# Mutating a helical minibinder against translation initiation factor SUI1

The target is SUI1 from Campylobacterota: MKENLFEMGAHFEEGWSSDNKKKPSQKTSTEIRPPEKHQLHVAKEKRRGKVVTIVKPFYLDKTDLQALLKTLKKKLGTGGTLKDDTLEFQGDIPELLRTYLEALGYRFKH

The starting design is a 74-residue minibinder: MSPFERYLRYQKDQLRELARKYGIDAEELLDTYERQYRREYRRLRRRGYAEDEMFDLLWDMFNRFYDEVERRYQ

Co-folded model of the target and the binder:
């Protein structure tokens, strides 16, 4: 399939590339839970020397998870991305992230 | 302090560690980055980007700057 979009089709980065298998296309889990029924885990990773704070799993549909991401980026004052049931934020901010999510009613495993 | 000033401070702290790792003049490196950050911030505000989008774009700029420093000095 020639999808290379080219100017017309292509391209540009609309992100819907043709075989993006690696990610289950960001689809939300079929299970949805209220915030207080979550058991979130927070972790840090270094990626090429730069720290990212990661929180998962969320049991929200995609629209709600995207809205949560937008809200958290503004409150945390940093960039962030969504992958599947996971949110990732630039920086070493696990305590701040936990604080805001707990204020929204979410619970953490530990 | 505004969220974007706090974000710049965080990014500069990371660049200070990077400068120490490679023996680079930290004051010069951070001043260079800060000028780029403030210029980009003003550009994004003028163009009406939402704040969450601005954080993502400033994160991308930081990543490119950080990676260029590592490439030059590794």
């Amino acid at each position: 399939m020639k999808e290379n979009l080219f100017e017309m089709g292509a391209h540009f980065e609309e992100g819907w590339s043709s075989d993006n298998k690696k990610k289950p296309s960001q689809k939300t889990s079929t299970e949805i839970r209220p915030p207080e029924k979550h058991q979130l885990h927070v972790a840090k990773e270094k990626r090429r020397g730069k720290v990212v704070t990661i929180v998962k799993p969320f049991y929200l549909d995609k629209t709600d998870l995207q809205a949560l991401l937008k809200t958290l980026k503004k409150k945390l004052g940093t960039g962030g991305t969504l992958k599947d049931d996971t949110l990732e934020f630039q920086g070493d901010i696990p305590e701040l992230l936990r604080t805001y999510l707990e204020a929204l009613g979410y619970r953490f495993k530990h | 302090m505004s969220p974007f000033e706090r974000y710049l401070r965080y990014q500069k702290d990371q660049l200070r560690e990077l400068a120490r790792k490679y023996g680079i003049d930290a004051e010069e490196l951070l001043d260079t980055y800060e000028r780029q950050y403030r210029r980009e911030y003003r550009r994004l505000r003028r163009r009406g980007y939402a704040e969450d989008e601005m954080f993502d774009l400033l994160w991308d700029m930081f990543n490119r700057f950080y990676d260029e420093v590592e490439r030059r000095y590794q």

The site centres on the target's Gly77, Thr78, Gly79 and Gly80, a stretch that offers mostly backbone, with Gln90 alongside. Basic residues flank it: Lys70, Lys73 and Lys74 on a helix, Arg48 in a loop and Lys50 on a strand. The binder lays helix 3 across this surface, with helix 1 in support. All structures and binding effects here are computed rather than measured.

## Trial 1: Asp52Glu

Following Asp52Glu, the target is predicted to be bound better than by the starting design. This helix 3 residue still lies against the target's Lys70 and Lys73, but its salt bridge switches from Lys73 to Lys70. The binder shifts, and its Tyr10, Trp59 and Tyr66 gain packing, so the longer side chain may allow a better seating. Glu52 is carried forward.

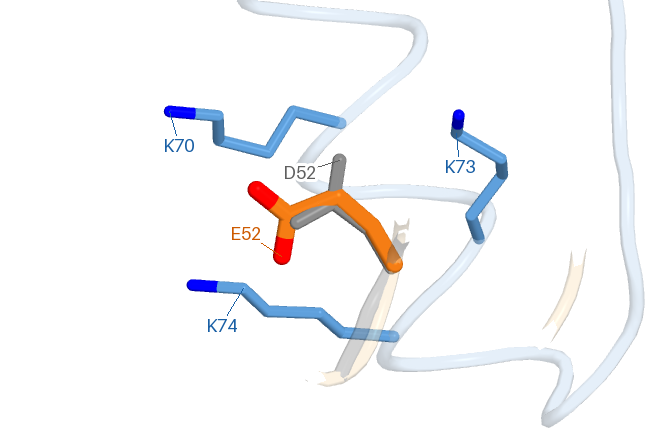
Asp52Glu, with the old binder laid onto the new pose, the old side chain gray, the new one orange, and target Lys70, Lys73 and Lys74 blue. Here and below, any dashes link polar atoms that lie close in one sampled model; the discussion ignores those that don't recur across predictions.

## Trial 2: Arg9Glu

As for Arg9Glu, the modelled binder ends up binding about as well as before. The pose moves, but neither side chain at this helix 1 position holds a contact with the target, which probably explains why reversing the charge matters so little. Arg9 stays.

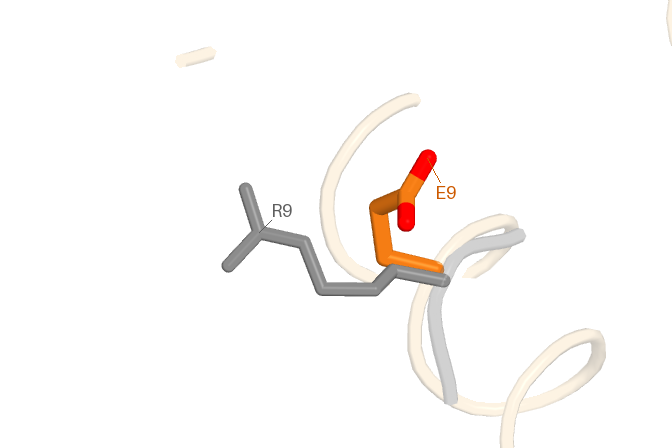
Arg9Glu, with no target residue near enough to draw.

## Trial 3: Tyr10Met/Gln36Arg/Phe55Leu/Glu70Asp

The model suggests that Tyr10Met/Gln36Arg/Phe55Leu/Glu70Asp leaves affinity higher than before. Met10 inherits the packing against target Gln90 and Gly91, and Leu55 that against target Gly77 and Thr78. Binder position 36, on helix 2, stays out of contact, and position 70 still only grazes target Arg48.

The binder resettles, gaining hydrogen bonds from Gln11 to target Gln90 and from Gln14 to the backbone of target Val51. Replacing two rings with slimmer side chains may permit this, though no mutation can be credited alone. All four are kept.

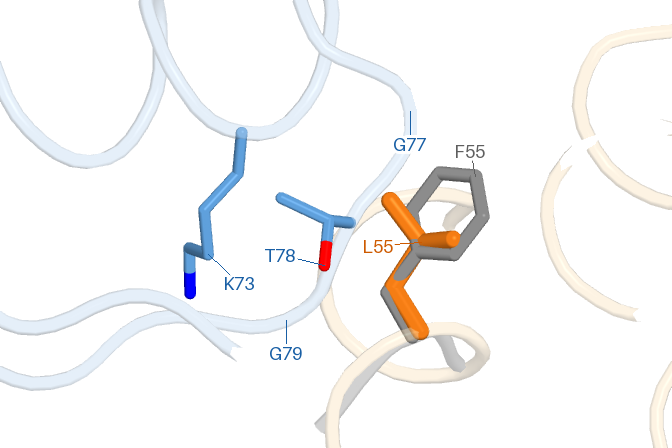
Phe55Leu beside target Lys73, Gly77, Thr78 and Gly79.

## Trial 4: Glu52Trp

Following Glu52Trp, the target is expected to be bound worse than by the running best. Glu52 by now rests against target Lys73 and Lys74, and tryptophan touches both plus Lys70. The wider contact apparently fails to repay the loss of a negative charge among lysines in this pose. Glu52 stays.

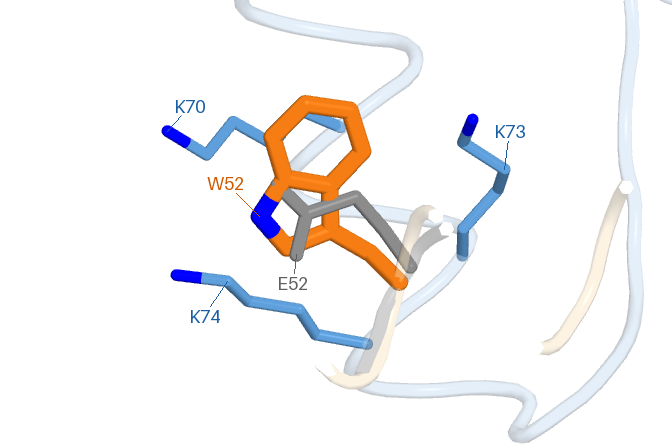
Glu52Trp among target Lys70, Lys73 and Lys74.

## Trial 5: Gln11Leu/Trp59Phe/Asp70Gln

As for Gln11Leu/Trp59Phe/Asp70Gln, predicted binding ends up far worse. The variant has no reliable pose, so only the old contacts guide us. Leucine cannot make Gln11's hydrogen bond to target Gln90, and phenylalanine is smaller than the indole covering target Gly79, Gly80, Phe89 and Gln90. Either loss seems a likelier cause than the change at the binder's peripheral Asp70. None is kept.

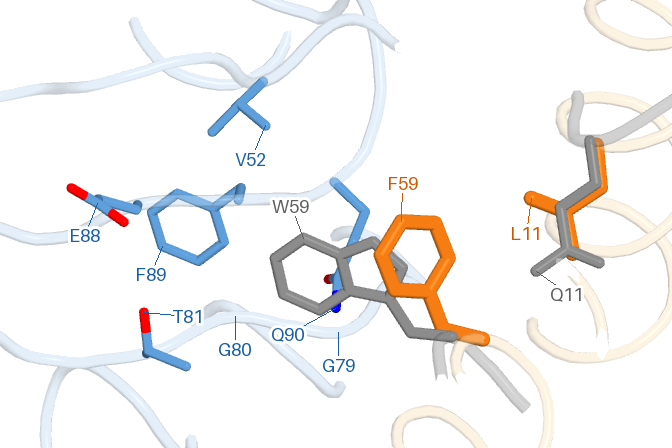
Trp59Phe and Gln11Leu, with target residues including Gly79, Gly80, Phe89 and Gln90.

## Trial 6: Ser2Asp/Tyr7Ala/Glu52Trp

The model suggests that Ser2Asp/Tyr7Ala/Glu52Trp raises affinity. Tyr7 lies against target Thr78 and Gln90, hydrogen bonding to Gln90 and the Gly79 backbone, whereas the small Ala7 sits on target Gly77. Trp52 meets target Lys70 and Lys73, and binder position 2, in a loop, makes no lasting contact.

Helix 1 also changes partners: Met10 leaves target Gln90 and Gly91 for Ile93, Arg6 reaches target Leu96, and Gln11 loses its hydrogen bond. On helix 3, Glu51 picks up target Lys74. Since Glu52Trp alone is unfavorable, its companions presumably offset or alter its effect, perhaps because removing the tyrosine lets helix 1 reach hydrophobic surface. All three mutations enter the running best.

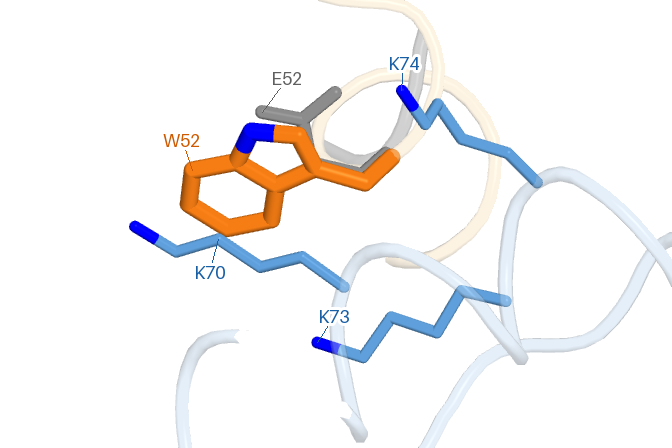
Glu52Trp against target Lys70, Lys73 and Lys74.

## Trial 7: Arg6Lys/Ala7Gly/Leu55Asp

Following Arg6Lys/Ala7Gly/Leu55Asp, predicted binding is far worse than for the running best, and the binder cannot be placed with confidence. Arg6 normally leans on target Leu96, while Ala7 and Leu55 share target Gly77. Glycine may loosen helix 1, and aspartate would be costly to bury against backbone. The set is dropped.

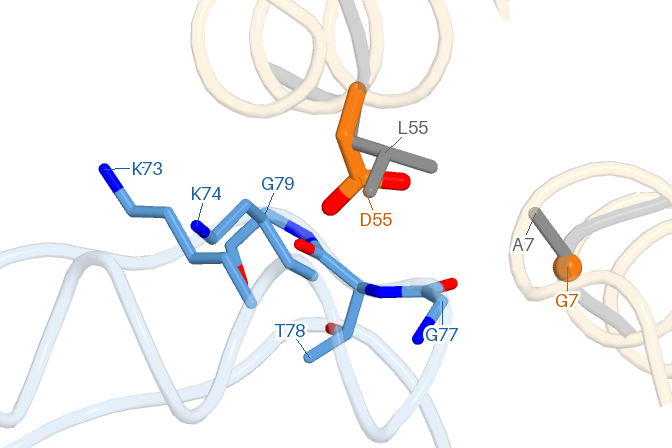
Leu55Asp and Ala7Gly, laid onto the earlier pose, near target Lys73, Gly77 and Thr78.

## Trial 8: Asp56Tyr/Phe62Trp/Asn63Thr

As for Asp56Tyr/Phe62Trp/Asn63Thr, the binder ends up binding far worse in the model, with no dependable pose. Asp56 forms a salt bridge with target Lys73 and a hydrogen bond to the Gly80 backbone, a pairing tyrosine cannot reproduce. Phe62 and Asn63 both touch target Lys50, and Asn63 hydrogen bonds to target Gln90. Losing these polar links is a plausible cause, and the running best stands.

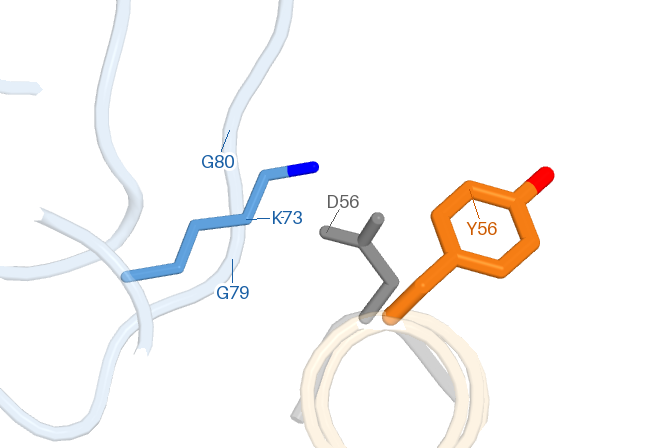
Asp56Tyr, laid onto the earlier pose, with target Lys73, Gly79 and Gly80.

## Trial 9: Pro3Arg

The model suggests that Pro3Arg leaves affinity far lower, with the binder's placement uncertain. Pro3 only brushes target Lys74 and Gly77, so its contacts do not explain the size of the effect. Proline may help define the start of helix 1, or a long cation may fit poorly near the target's lysines. Pro3 stays.

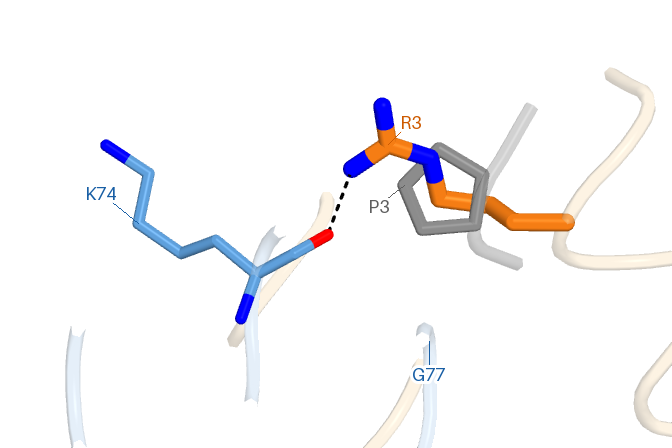
Pro3Arg next to target Lys74 and Gly77.

## Trial 10: Pro3Tyr/Arg6Gly/Gln14Tyr/Trp59Glu

Following Pro3Tyr/Arg6Gly/Gln14Tyr/Trp59Glu, the target is predicted to be bound far worse, and no convincing complex emerges. In the running best, Trp59 covers target Thr78, Gly79 and Gln90 and hydrogen bonds to the Gly77 backbone. Glutamate offers neither the flat face nor the donor. The set also removes Pro3, Arg6's packing on target Leu96 and the glutamine that bonds to target Val51, so blame cannot be apportioned. It is discarded.

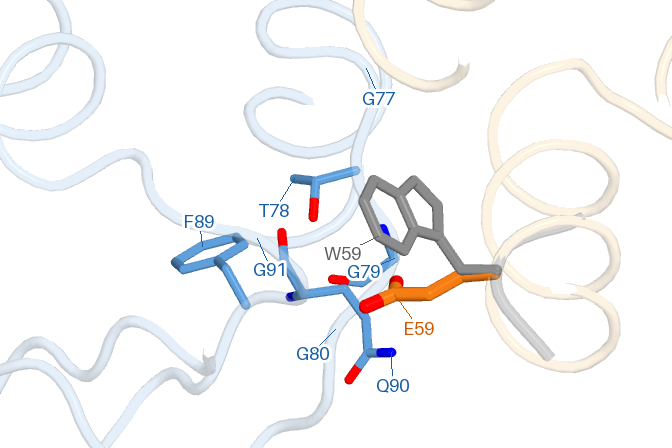
Trp59Glu, laid onto the earlier pose, over target Gly77 to Gly80 and Phe89 to Gly91.

## Trial 11: Glu28Arg/Glu51Asp/Trp52Asp

As for Glu28Arg/Glu51Asp/Trp52Asp, computed binding ends up about where it was. Binder position 28, on helix 2, is out of contact. Asp51 still touches target Lys74, Asp52 meets target Lys70, Lys73 and Lys74, and Gln14 adds packing on target Val51. Charge attraction may roughly replace tryptophan's contact with the lysine stems. The running best is unchanged.

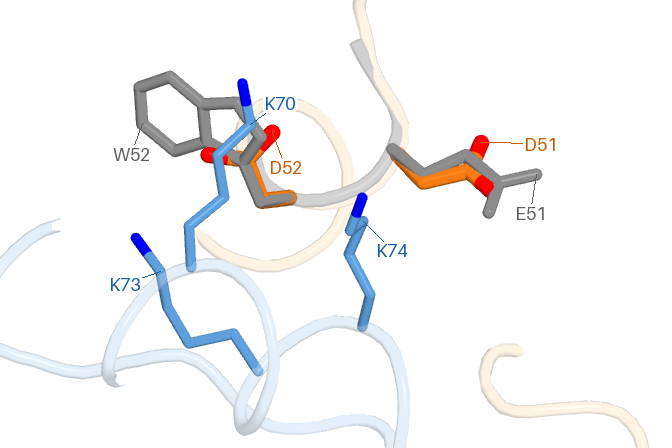
Trp52Asp and Glu51Asp facing target Lys70, Lys73 and Lys74.

## Trial 12: Ala7Val/Met10Ala/Leu55Ile/Trp59Tyr

The model suggests that Ala7Val/Met10Ala/Leu55Ile/Trp59Tyr lowers affinity greatly, leaving no trustworthy pose. These modest-looking mutations all affect central contacts. Val7 and Ile55 branch at the beta carbon and may crowd target Gly77, Ala10 probably falls short of target Ile93, and Tyr59 changes both ring shape and donor position. None is carried forward.

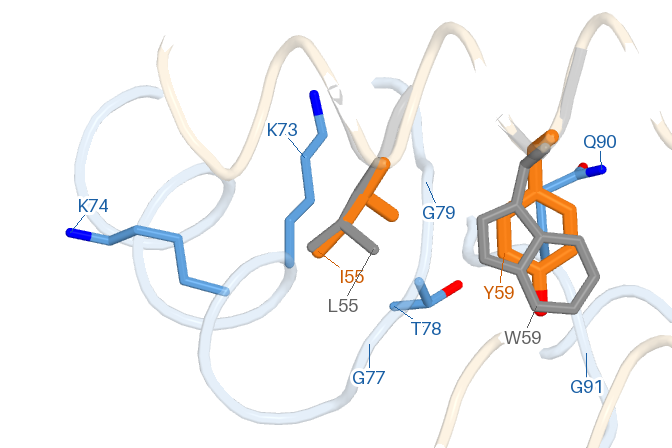
Trp59Tyr and Leu55Ile, laid onto the earlier pose, near target Gly77, Thr78, Gly79 and Gln90.

## Trial 13: Arg6Leu

Following Arg6Leu, the target is expected to be bound about as well as by the running best. The side chain trades target Leu96 for Leu76. One nonpolar contact seems to substitute for another, suggesting that arginine's charge is dispensable here. Arg6 is retained.

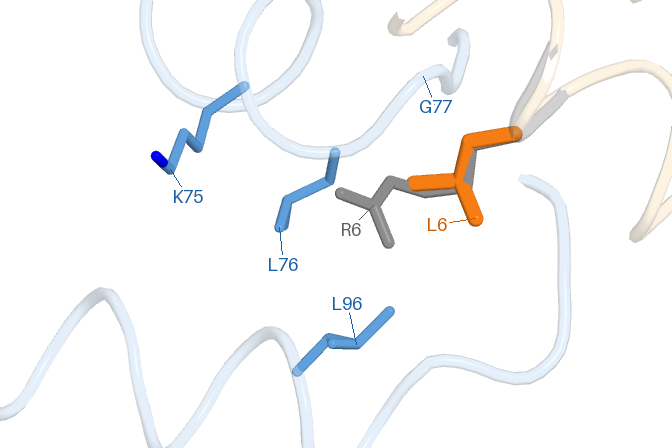
Arg6Leu with target Lys75, Leu76, Gly77 and Leu96.

## Trial 14: Pro3Asp/Phe62Glu/Asn63Trp/Tyr66Glu

As for Pro3Asp/Phe62Glu/Asn63Trp/Tyr66Glu, predicted binding ends up far worse, with the pose unresolved. Acids might seem suited to target Arg48 and Lys50, but they replace two rings that pack along Lys50. Tyr66's hydrogen bond to the target's Gly49 backbone and Asn63's to target Gln90 are also at stake. Losing Pro3 could be damaging by itself, which clouds the interpretation. The set is dropped.

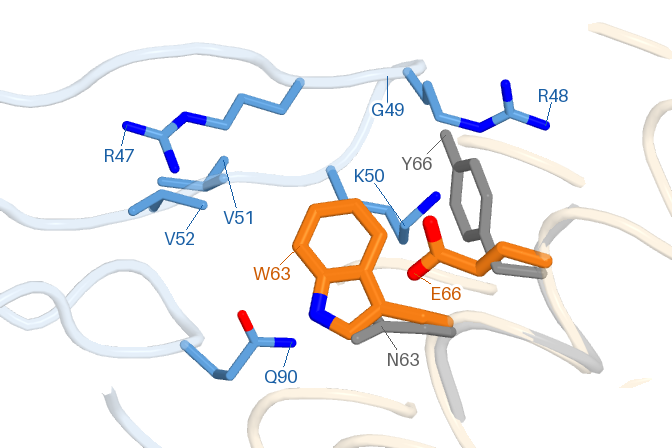
Tyr66Glu and Asn63Trp, laid onto the earlier pose, beside target Arg47 to Val52 and Gln90.

## Trial 15: Leu55Val

The model suggests that Leu55Val leaves affinity far lower than before. Leucine rests on target Gly77, and valine touches Lys73 and Thr78 as well, but the whole binder shifts. Pro3 gains target Lys75, while Gln14 loses its hydrogen bond to target Val51 and Tyr66 loses both its bond and its packing with target Gly49. A shorter, beta-branched residue seemingly reseats helix 3 at the expense of distant contacts. Leu55 stays.

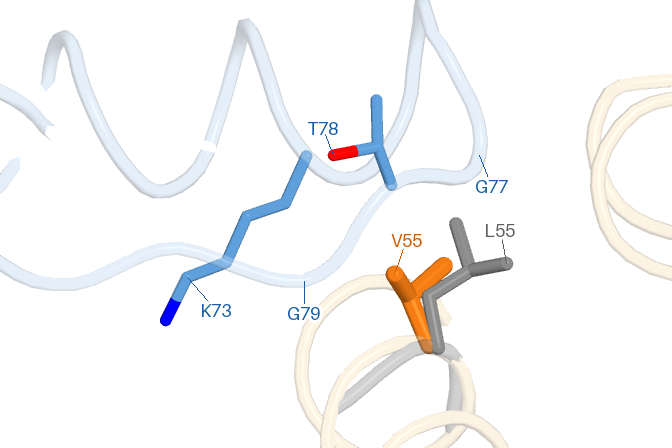
Leu55Val, with the old binder laid onto the new pose, beside target Lys73, Gly77, Thr78 and Gly79.

## Trial 16: Tyr66Phe

Following Tyr66Phe, the target is predicted to be bound about as well as by the running best. The hydrogen bond to the target's Gly49 backbone disappears, while the ring still lies on Gly49 and Lys50. The hydroxyl therefore appears to add little, and the mutation is not adopted.

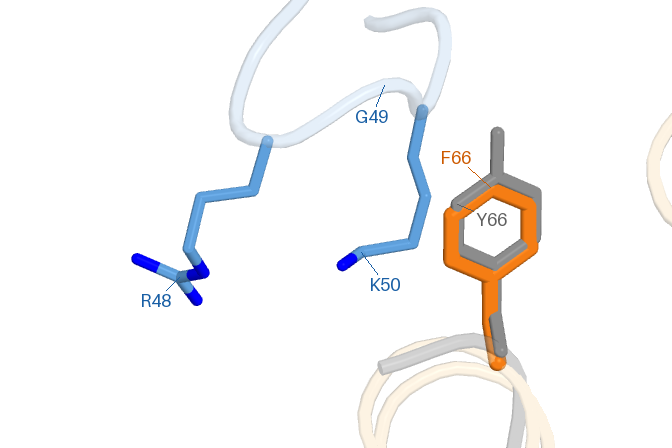
Tyr66Phe against target Arg48, Gly49 and Lys50.

## The final design and what the target wants

The overall best comes from trial 6 and carries Ser2Asp/Tyr7Ala/Tyr10Met/Gln36Arg/Asp52Trp/Phe55Leu/Glu70Asp. It has a confidently modelled interface and is predicted to bind far better than the start.

Its sequence is: MDPFERALRMQKDQLRELARKYGIDAEELLDTYERRYRREYRRLRRRGYAEWEMLDLLWDMFNRFYDEVDRRYQ

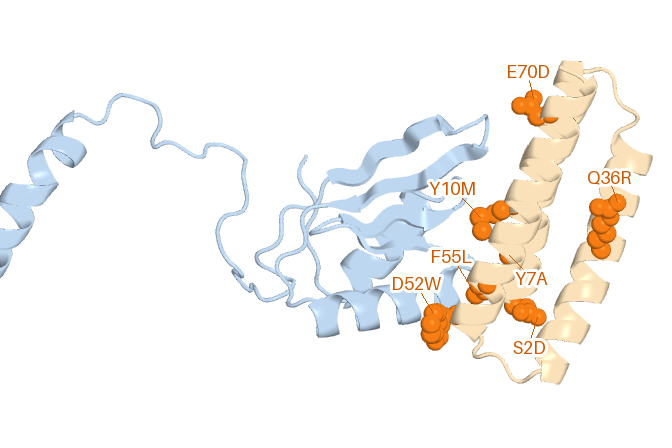
The final complex, with the target pale blue, the binder pale orange and side chains that differ from the start as orange spheres.

The predictions favor a binder that fits closely over the target's glycine-rich stretch. The clearest evidence, from single mutations, supports leucine over valine at binder position 55 and proline over arginine at 3. Combined mutations point less directly to tryptophan at 59, a small alanine at 7 and a flexible hydrophobic methionine at 10.

Around this centre, the favored binder keeps Asp56 paired with target Lys73, Asn63 with target Gln90, Gln14 with the target's Val51 backbone, and the untested Asp67 with target Arg48 and Lys50. It places aromatic rings at 62 and 66, where phenylalanine suffices. Position 6 accepts arginine or leucine, and 52 an acid or tryptophan, depending on the surrounding sequence.

The predictions argue against charged or beta-branched residues over the target's glycines, and against trading packed rings for acids merely because the site is basic, although much of that evidence comes from mutations made together.